# Side-chain chemistry at a minibinder interface with an HPt domain

A binder at this site had to cover leucines and aromatic rings interspersed with charged and polar side chains. Burying the former releases water favorably, whereas burying the latter is costly unless they find partners. The target was an HPt domain-containing protein from a Flavobacteriales bacterium, and the 94-residue binder faced it with helices 3 and 4.

Target sequence: MPQRHTDLSTLDRLFKGNRAQVVQWVQLYLEEAPGLFQRVEACLAKGDTDGLRAAAHELRPQAHYLGSARMLELLGLIGNCAGRAGASACTVAVGELLELGRRITAELKADVLGG

Starting binder: GIRELYEELYEELKSSNPSYEKIVDLKKRFIEEFKKERIPKRKFRRLRNHFYLFFSHLEEVFEGGGESYEEVLDIIEEALEVISRIVEEYMESQ

Folding the sequences together gives this model.
């Protein structure tokens, strides 16, 4: 059975219980996040340390509002690892991030959009 | 314009004693400026949602709700940086 990777209670609280606005935010996340994940992957492949850190920083607020503590943790590891040891040192953390991103996407589509 | 409003907001957030009333006023001014811009409808919705969530989160933190300021300050600043990058992309594409 799929494990729940998100907790949307923060979005529910901040949108004051307006579920339609939570759904709209999730739709926008699903539209924009693939580009950010592609940037993370491309920056790793090119050894682009600054680009990797920037993409990870852009994803961190998204991970926070999705209530994914593991995604936040991975993004922090990537930011620190890239800054201290360069992009290539982040291969494992990026791999875990991309897999988690796929699982979160599937979860959101099923639980928020699919009803 | 929007660049000036972003700079005002950033300066207020970094001040030693941010004014909640000024932050609320800046929120309203941002929304009005976004309505004036010829930004594709989908990108405008993304910007608006980022601003709404950002200000809602900021209000909760300053009112002492749940999360400590220290725990989320980095997230709040990074969310503002995301907004800045989106605005810059729109400005450069004009």
């Amino acid at each position: 059975m799929p494990q729940r990777h998100t907790d949307l209670s923060t979005l529910d609280r901040l949108f004051k219980g307006n579920r339609a606005q939570v759904v709209q935010w999730v739709q926008l996340y699903l539209e924009e996040a693939p580009g950010l994940f592609q940037r993370v992957e491309a920056c790793l492949a090119k050894g682009d340390t600054d680009g990797l850190r920037a993409a990870a920083h852009e994803l961190r607020p998204q991970a926070h509002y999705l209530g994914s503590a593991r995604m936040l943790e991975l993004l922090g590891l990537i930011g620190n690892c890239a800054g201290r040891a360069g992009a290539s040192a982040c291969t494992v953390a990026v791999g875990e991030l991309l897999e988690l991103g796929r699982r979160i996407t599937a979860e959101l589509k099923a639980d928020v959009l699919g009803g | 314009g929007i660049r000036e409003l972003y700079e005002e907001l950033y300066e207020e957030l970094k001040s030693s004693n941010p004014s909640y009333e000024k932050i609320v006023d800046l929120k309203k001014r941002f929304i009005e400026e976004f309505k004036k811009e010829r930004i594709p409808k989908r990108k405008f919705r993304r910007l608006r949602n980022h601003f709404y969530l950002f200000f809602s989160h900021l209000e909760e933190v300053f009112e002492g709700g749940g999360e400590s300021y220290e725990e989320v300050l980095d997230i709040i600043e990074e969310a503002l940086e995301v907004i800045s990058r989106i605005v810059e992309e729109y400005m450069e594409s004009q």

All structures, and all gains or losses in binding, were computed rather than measured. Each design was made from, and compared with, the best one so far, called the parent. Residues belong to the binder unless identified as the target's.

## Helices 3 and 4 across the site

The first design carried leucine in place of both Ile75 and Glu78, and predicted affinity decreased. Leu75 still lay against target Pro61 and His64 but no longer reached target Arg60. Leu78 met target His57 and Pro61 but could not keep the glutamate's salt bridge to that arginine. Leaving its charge without this partner may have been the cost.

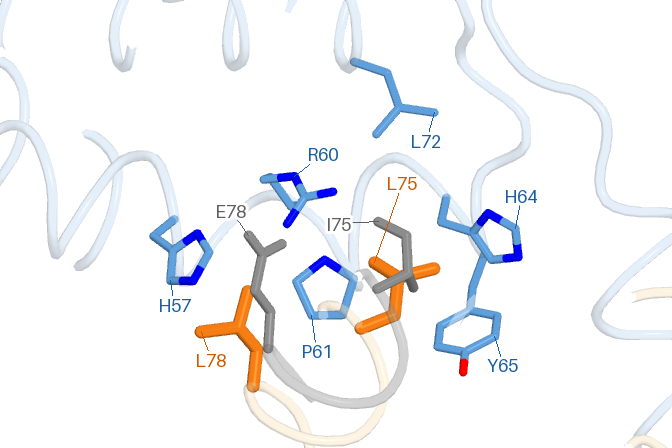
Leucine in place of Ile75 and Glu78 near target Arg60, Pro61 and His64, with old side chains gray, new ones orange and target residues blue. Throughout, dashed lines are the polar contacts of just the one model drawn; only those that persist from model to model count as bonds in the text.

With threonine in place of Asn49, isoleucine in place of His57 and aspartate in place of Glu60, the modelled interaction got weaker. Position 49 shifted from target Leu28 to Trp25. Ile57 preserved the histidine's packing but not its hydrogen bond to target Tyr65. The shorter Asp60 still paired with target Arg13 but fell short of target Leu14.

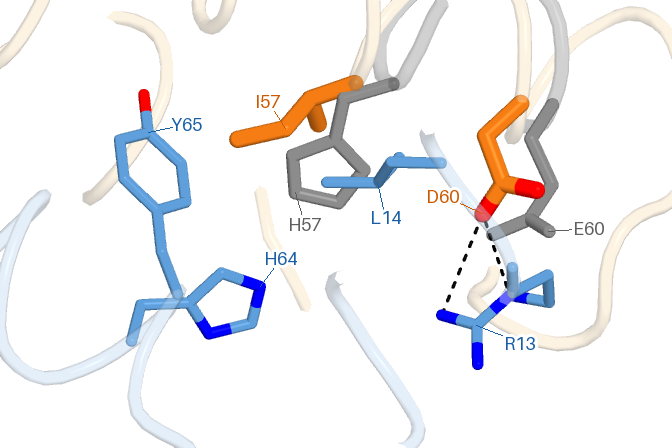
Isoleucine in place of His57 and aspartate in place of Glu60, with target Arg13, Leu14 and Tyr65.

Threonine in place of Arg45 and phenylalanine in place of Leu53 lowered predicted affinity. Arg45 had only grazed the target, whereas Leu53 had nestled among target Leu11, Leu14, Phe15, Trp25 and Tyr65. The ring retained only Phe15 and Trp25 of these and reached target Leu28, while Ser56 lost its hydrogen bond to the backbone of target Leu14. The rigid ring probably fitted this hollow less well.

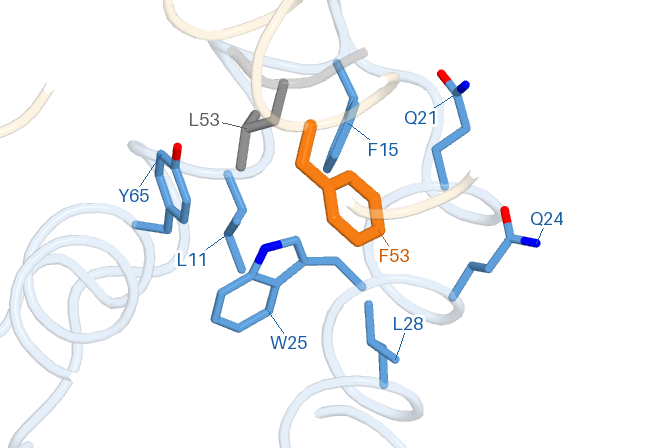
Phenylalanine in place of Leu53, with target Leu11, Phe15, Trp25, Leu28 and Tyr65.

The next design combined glutamine in place of Arg46, isoleucine in place of Asn49 and aspartate in place of Glu78. Predicted affinity increased, and it became the parent. Gln46 exchanged a salt bridge to target Glu32 for a hydrogen bond and rested on target Leu28. Ile49 left that leucine for target Phe15, Gln21 and Gln24, plausibly burying more nonpolar surface. Asp78 kept the salt bridge to target Arg60 and added a hydrogen bond to target His57. Their individual contributions were not separated.

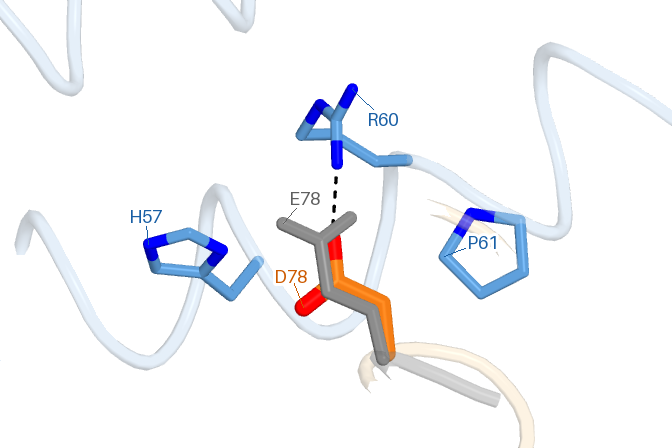
Aspartate in place of Glu78, with target His57, Arg60 and Pro61.

## The flanks of the interface

Asparagine in place of His50, alanine in place of Ile75 and aspartate in place of Glu81 weakened the modelled interaction greatly, and no reliable binding arrangement emerged. Of the original residues, only Ile75 had made substantial contact, with target Arg60 and His64, so its truncation was the likeliest cause.

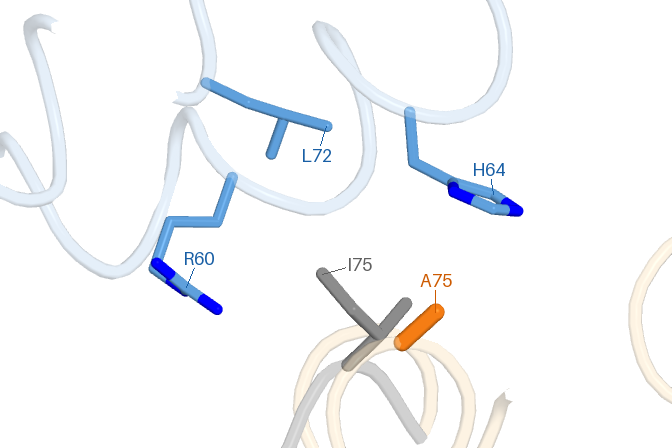
Alanine in place of Ile75, with target Arg60, His64 and Leu72.

Lysine in place of both Arg42 and Met91 brought a large decrease in predicted affinity. The salt bridge from position 42 to target Glu31 disappeared, as did one from Arg85 to target Glu32, and Ile49 slid from target Phe15 and Gln21 toward Trp25. Position 91 made no lasting contact in either form, leaving its role unexplained.

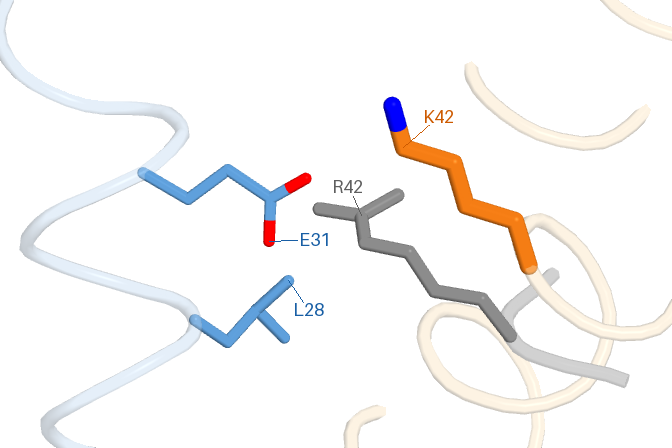
Lysine in place of Arg42, with target Leu28 and Glu31.

A design with alanine in place of Tyr52, glycine in place of Ser56 and asparagine in place of Val82 gave a much weaker modelled interaction. Ala52 still touched target Phe15, though with only a methyl group. Gly56 lost the hydrogen bond to target Leu14, and Asn82 scarcely reached target Glu58, against which valine had packed. Ile49 and Leu53 also shed hydrophobic contacts, which new peripheral salt bridges apparently did not offset.

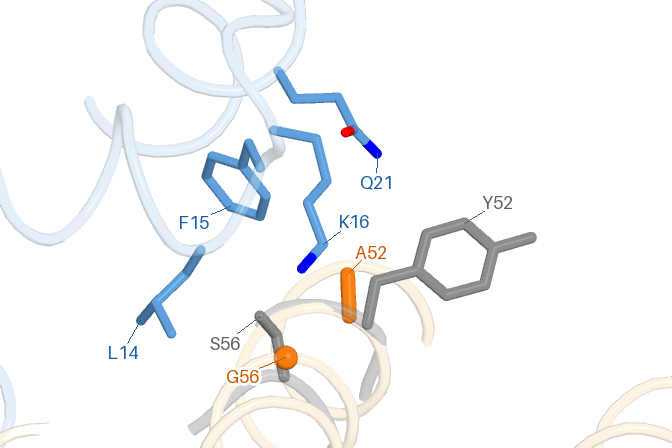
Alanine in place of Tyr52 and glycine in place of Ser56, with target Leu14, Phe15 and Gln21.

Predicted affinity fell steeply with lysine in place of Glu7, asparagine in place of His50 and leucine in place of Arg85. Position 7 had no steady contact, and His50 had merely brushed target Trp25 and Leu28. Arg85, however, had formed salt bridges to target Glu32 and Glu58, and leucine engaged neither. This acidic flank probably favored a long cationic side chain.

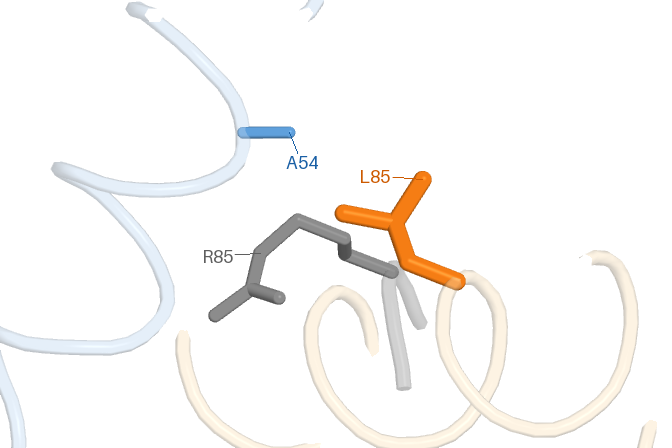
Leucine in place of Arg85 near target Ala54, with the old binder laid onto the new pose.

## Around target Leu14, Pro61 and Tyr65

Phenylalanine in place of His57 and isoleucine in place of Val82 strengthened the modelled interaction, making this design the parent. Phe57 gave up contact with target Leu14 and the hydrogen bond to target Tyr65, instead packing against that tyrosine and target His64. Ile82 kept target Glu58 and extended to Pro61. Better nonpolar packing at either position may have outweighed the losses, which included the salt bridge from Arg85 to target Glu32.

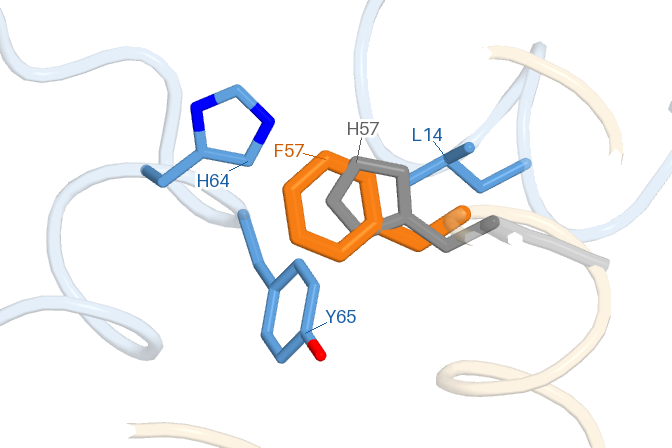
Phenylalanine in place of His57, with target Leu14, His64 and Tyr65.

With lysine in place of Arg42 and glycine in place of Ser56, predicted affinity increased, and this design was carried forward as the parent. Both mutations removed polar bonds, to target Glu31 and the backbone of target Leu14, respectively. Meanwhile, Ile49 gained target Trp25, and Tyr52 settled against target Phe15 and Gln21, suggesting that helix 3 sat more snugly. Each mutation had appeared in a much weaker design, so either its companions there or the different parent mattered.

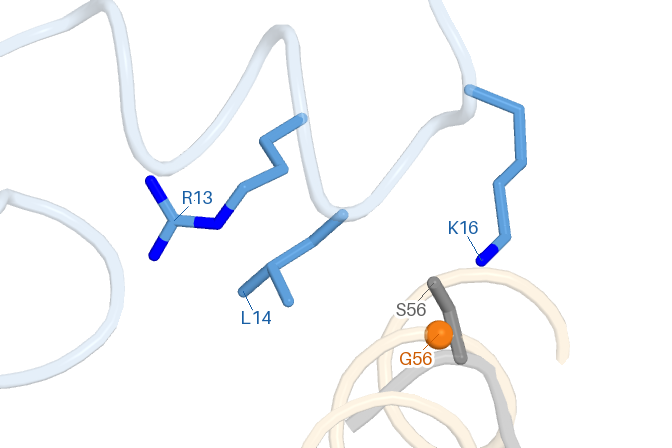
Glycine in place of Ser56, with target Arg13, Leu14 and Lys16.

Alanine in place of Ile75 together with asparagine in place of Ile82 sharply reduced predicted affinity, and the complex could not be modelled with confidence. Ile75 had covered target Pro61, His64 and Leu72, and Ile82 target Glu58 and Pro61. A methyl group and a polar amide were presumably poor replacements around the proline's nonpolar ring.

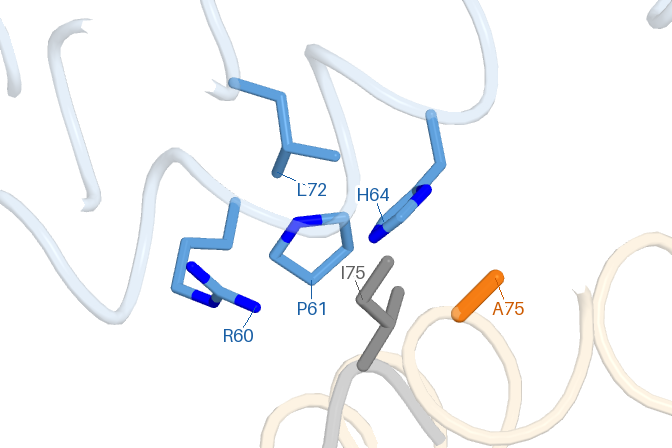
Alanine in place of Ile75, with target Pro61, His64 and Leu72.

The modelled interaction got much weaker with valine in place of Phe57, asparagine in place of Ile82 and lysine in place of Glu89. Val57 touched target Leu14 instead of His64 and Tyr65. Asn82 hydrogen-bonded to the backbone of target Glu58 but lost Pro61, and position 89 still made no steady contact. Added polar bonds did not appear to repay the lost packing.

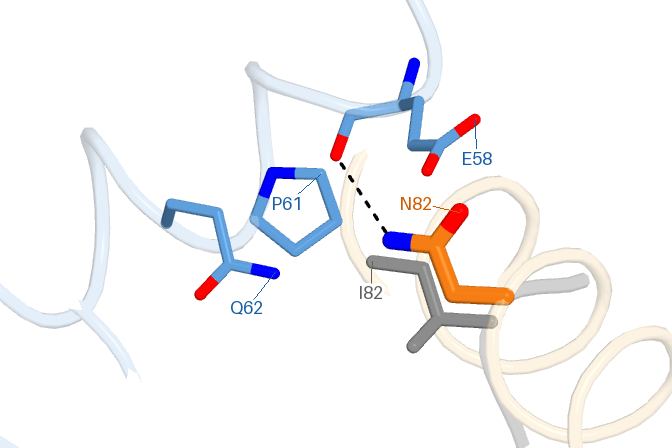
Asparagine in place of Ile82, with target Glu58, Pro61 and Gln62.

Valine in place of Phe57, paired with leucine in place of Arg85, decreased predicted affinity greatly. Val57 reached target Leu14 and Tyr65 but not His64, and Leu85 forfeited the salt bridge to target Glu58. Either could have been responsible, although neither isoleucine nor valine at position 57 had accompanied a gain, consistent with a preference for a ring.

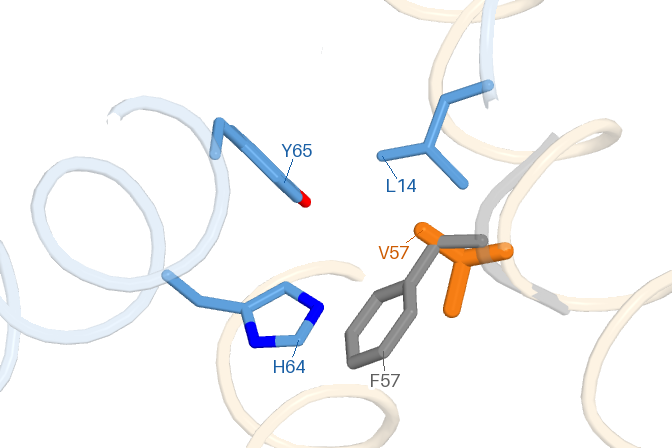
Valine in place of Phe57, with target Leu14, His64 and Tyr65.

## The hydrophobic patch and its rim

Phenylalanine in place of Leu53 and leucine in place of Ala79 caused a large drop in predicted affinity, leaving no dependable model of the complex. Leu53 had filled the hydrophobic hollow, and Ala79 had sat directly against target Pro61. Extra bulk at either position could have held the surfaces apart.

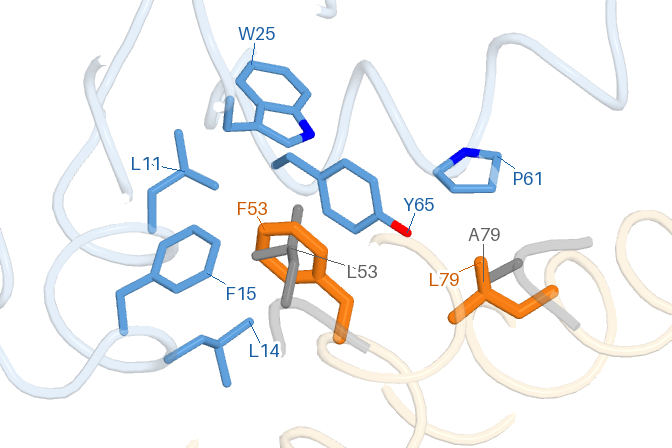
Phenylalanine in place of Leu53 and leucine in place of Ala79, with target Phe15, Trp25 and Pro61.

When tryptophan was introduced in place of both Leu53 and Asp78, the modelled interaction weakened severely and the binder's placement became uncertain. The indole at position 53 was probably too large for leucine's hollow, while that at position 78 could not reproduce the carboxylate's bonds to target His57 and Arg60.

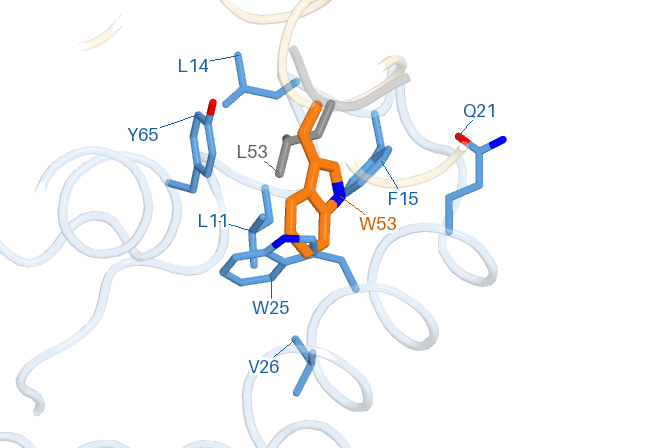
Tryptophan in place of Leu53 near target Leu11, Phe15, Trp25 and Tyr65, with the variant laid onto the earlier design's pose.

Proline in place of Tyr52 and alanine in place of Glu92 gave far lower predicted affinity, with no credible docked structure. Glu92 had lacked a steady target partner, whereas Tyr52 had lain against target Phe15 and Gln21. Proline removed that ring and, having no backbone NH, may also have distorted helix 3.

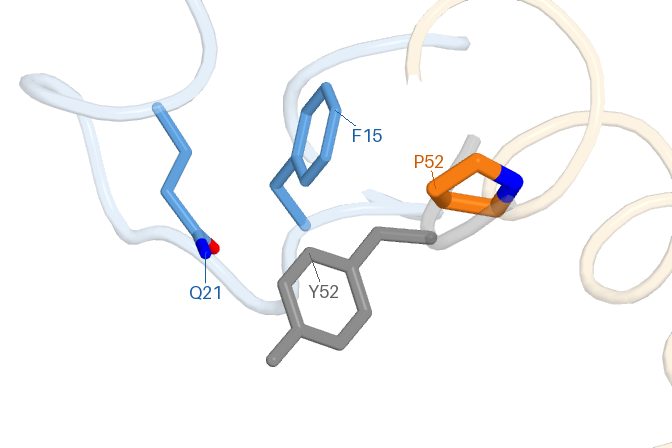
Proline in place of Tyr52, with target Phe15 and Gln21.

The design with arginine in place of Lys42 and tyrosine in place of Gly56 showed a much weaker modelled interaction. The restored arginine did not recover its salt bridge. Tyr56 packed against target Leu14 and Phe15, where glycine had made little contact, but Ile49 lost target Phe15 and Gln21. The added ring may have pushed helix 3 out of position.

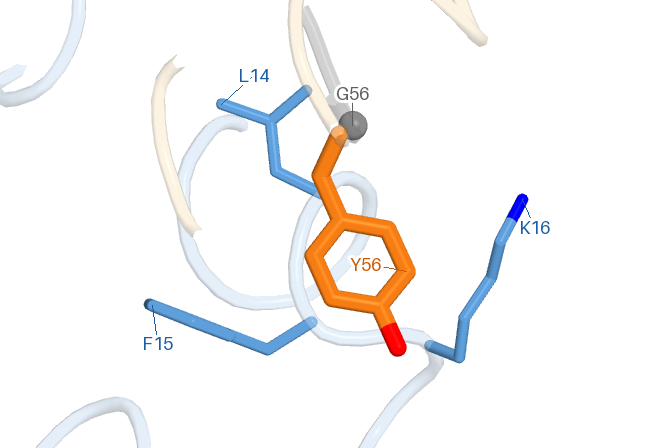
Tyrosine in place of Gly56, with target Leu14, Phe15 and Lys16.

Predicted affinity dropped substantially with glutamate in place of Gly56 and leucine in place of Phe57. Glu56 gained packing against target Leu14 and a salt bridge to target Lys16, but Leu57 only skimmed target His64 and Tyr65. Ile49 again left target Phe15 and Gln21, suggesting that the new contacts came at the expense of the overall fit.

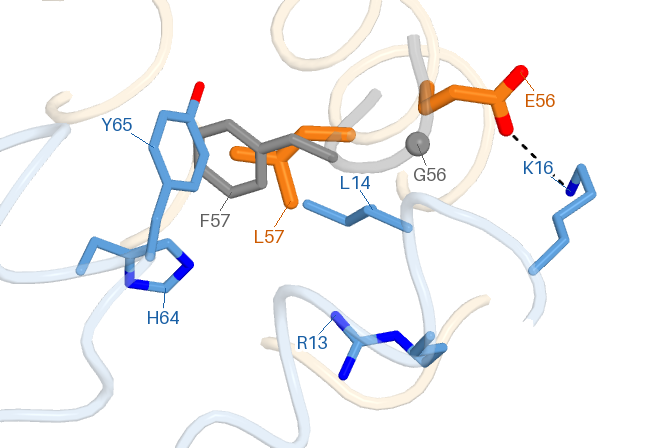
Glutamate in place of Gly56 and leucine in place of Phe57, with target Leu14, Lys16, His64 and Tyr65.

Asparagine in place of Lys42 and tyrosine in place of Glu59 made the modelled interaction far weaker, and no trustworthy complex was obtained. Lys42 had hardly reached target Glu31, while Glu59 had formed a salt bridge with target Lys16. Losing that pair may have contributed, but the contacts did not readily explain so large an effect.

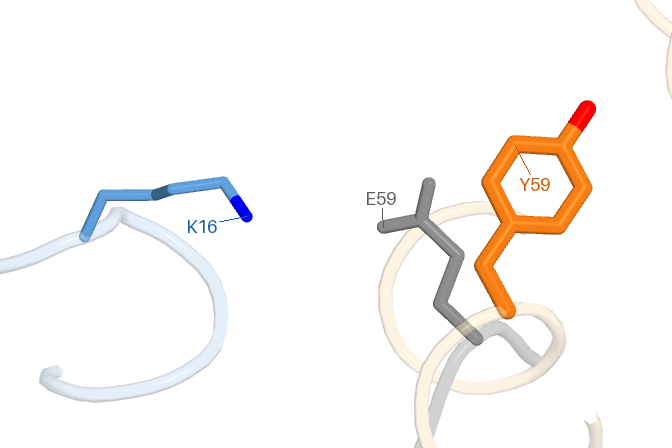
Tyrosine in place of Glu59, with target Lys16.

## The interface as a whole

The best design carried Lys42, Gln46, Ile49, Gly56, Phe57, Asp78 and Ile82. Its interface was modelled confidently, and its predicted affinity was far higher than the starting binder's.

Final binder: GIRELYEELYEELKSSNPSYEKIVDLKKRFIEEFKKERIPKKKFRQLRIHFYLFFGFLEEVFEGGGESYEEVLDIIEDALEIISRIVEEYMESQ

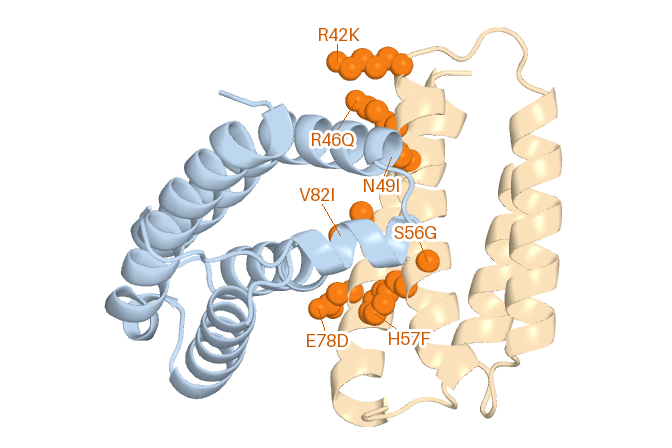
The final complex, with the target pale blue, the binder pale orange and side chains that differ from the start as orange spheres.

Because mutations always came in groups, preferences at single positions remained inferences. On helix 3, the predictions favored Leu53 in the target's hydrophobic hollow, Ile49 and Tyr52 around target Phe15, a small residue at position 56, and an aromatic ring at position 57 against target His64 and Tyr65. On helix 4, they favored branched nonpolar side chains, Ile75 and Ile82, around target Pro61, with a small Ala79 between them.

At the rim, the predictions favored complementary charges: Glu59 for target Lys16, Glu60 for target Arg13, Asp78 for target Arg60 and His57, and Arg85 for target Glu58. They disfavored aromatic bulk at position 53, long side chains at 56, proline within helix 3, truncation at 75, a polar amide at 82, loss of the charges at 78 and 85, and new polar bonds gained at the expense of hydrophobic packing.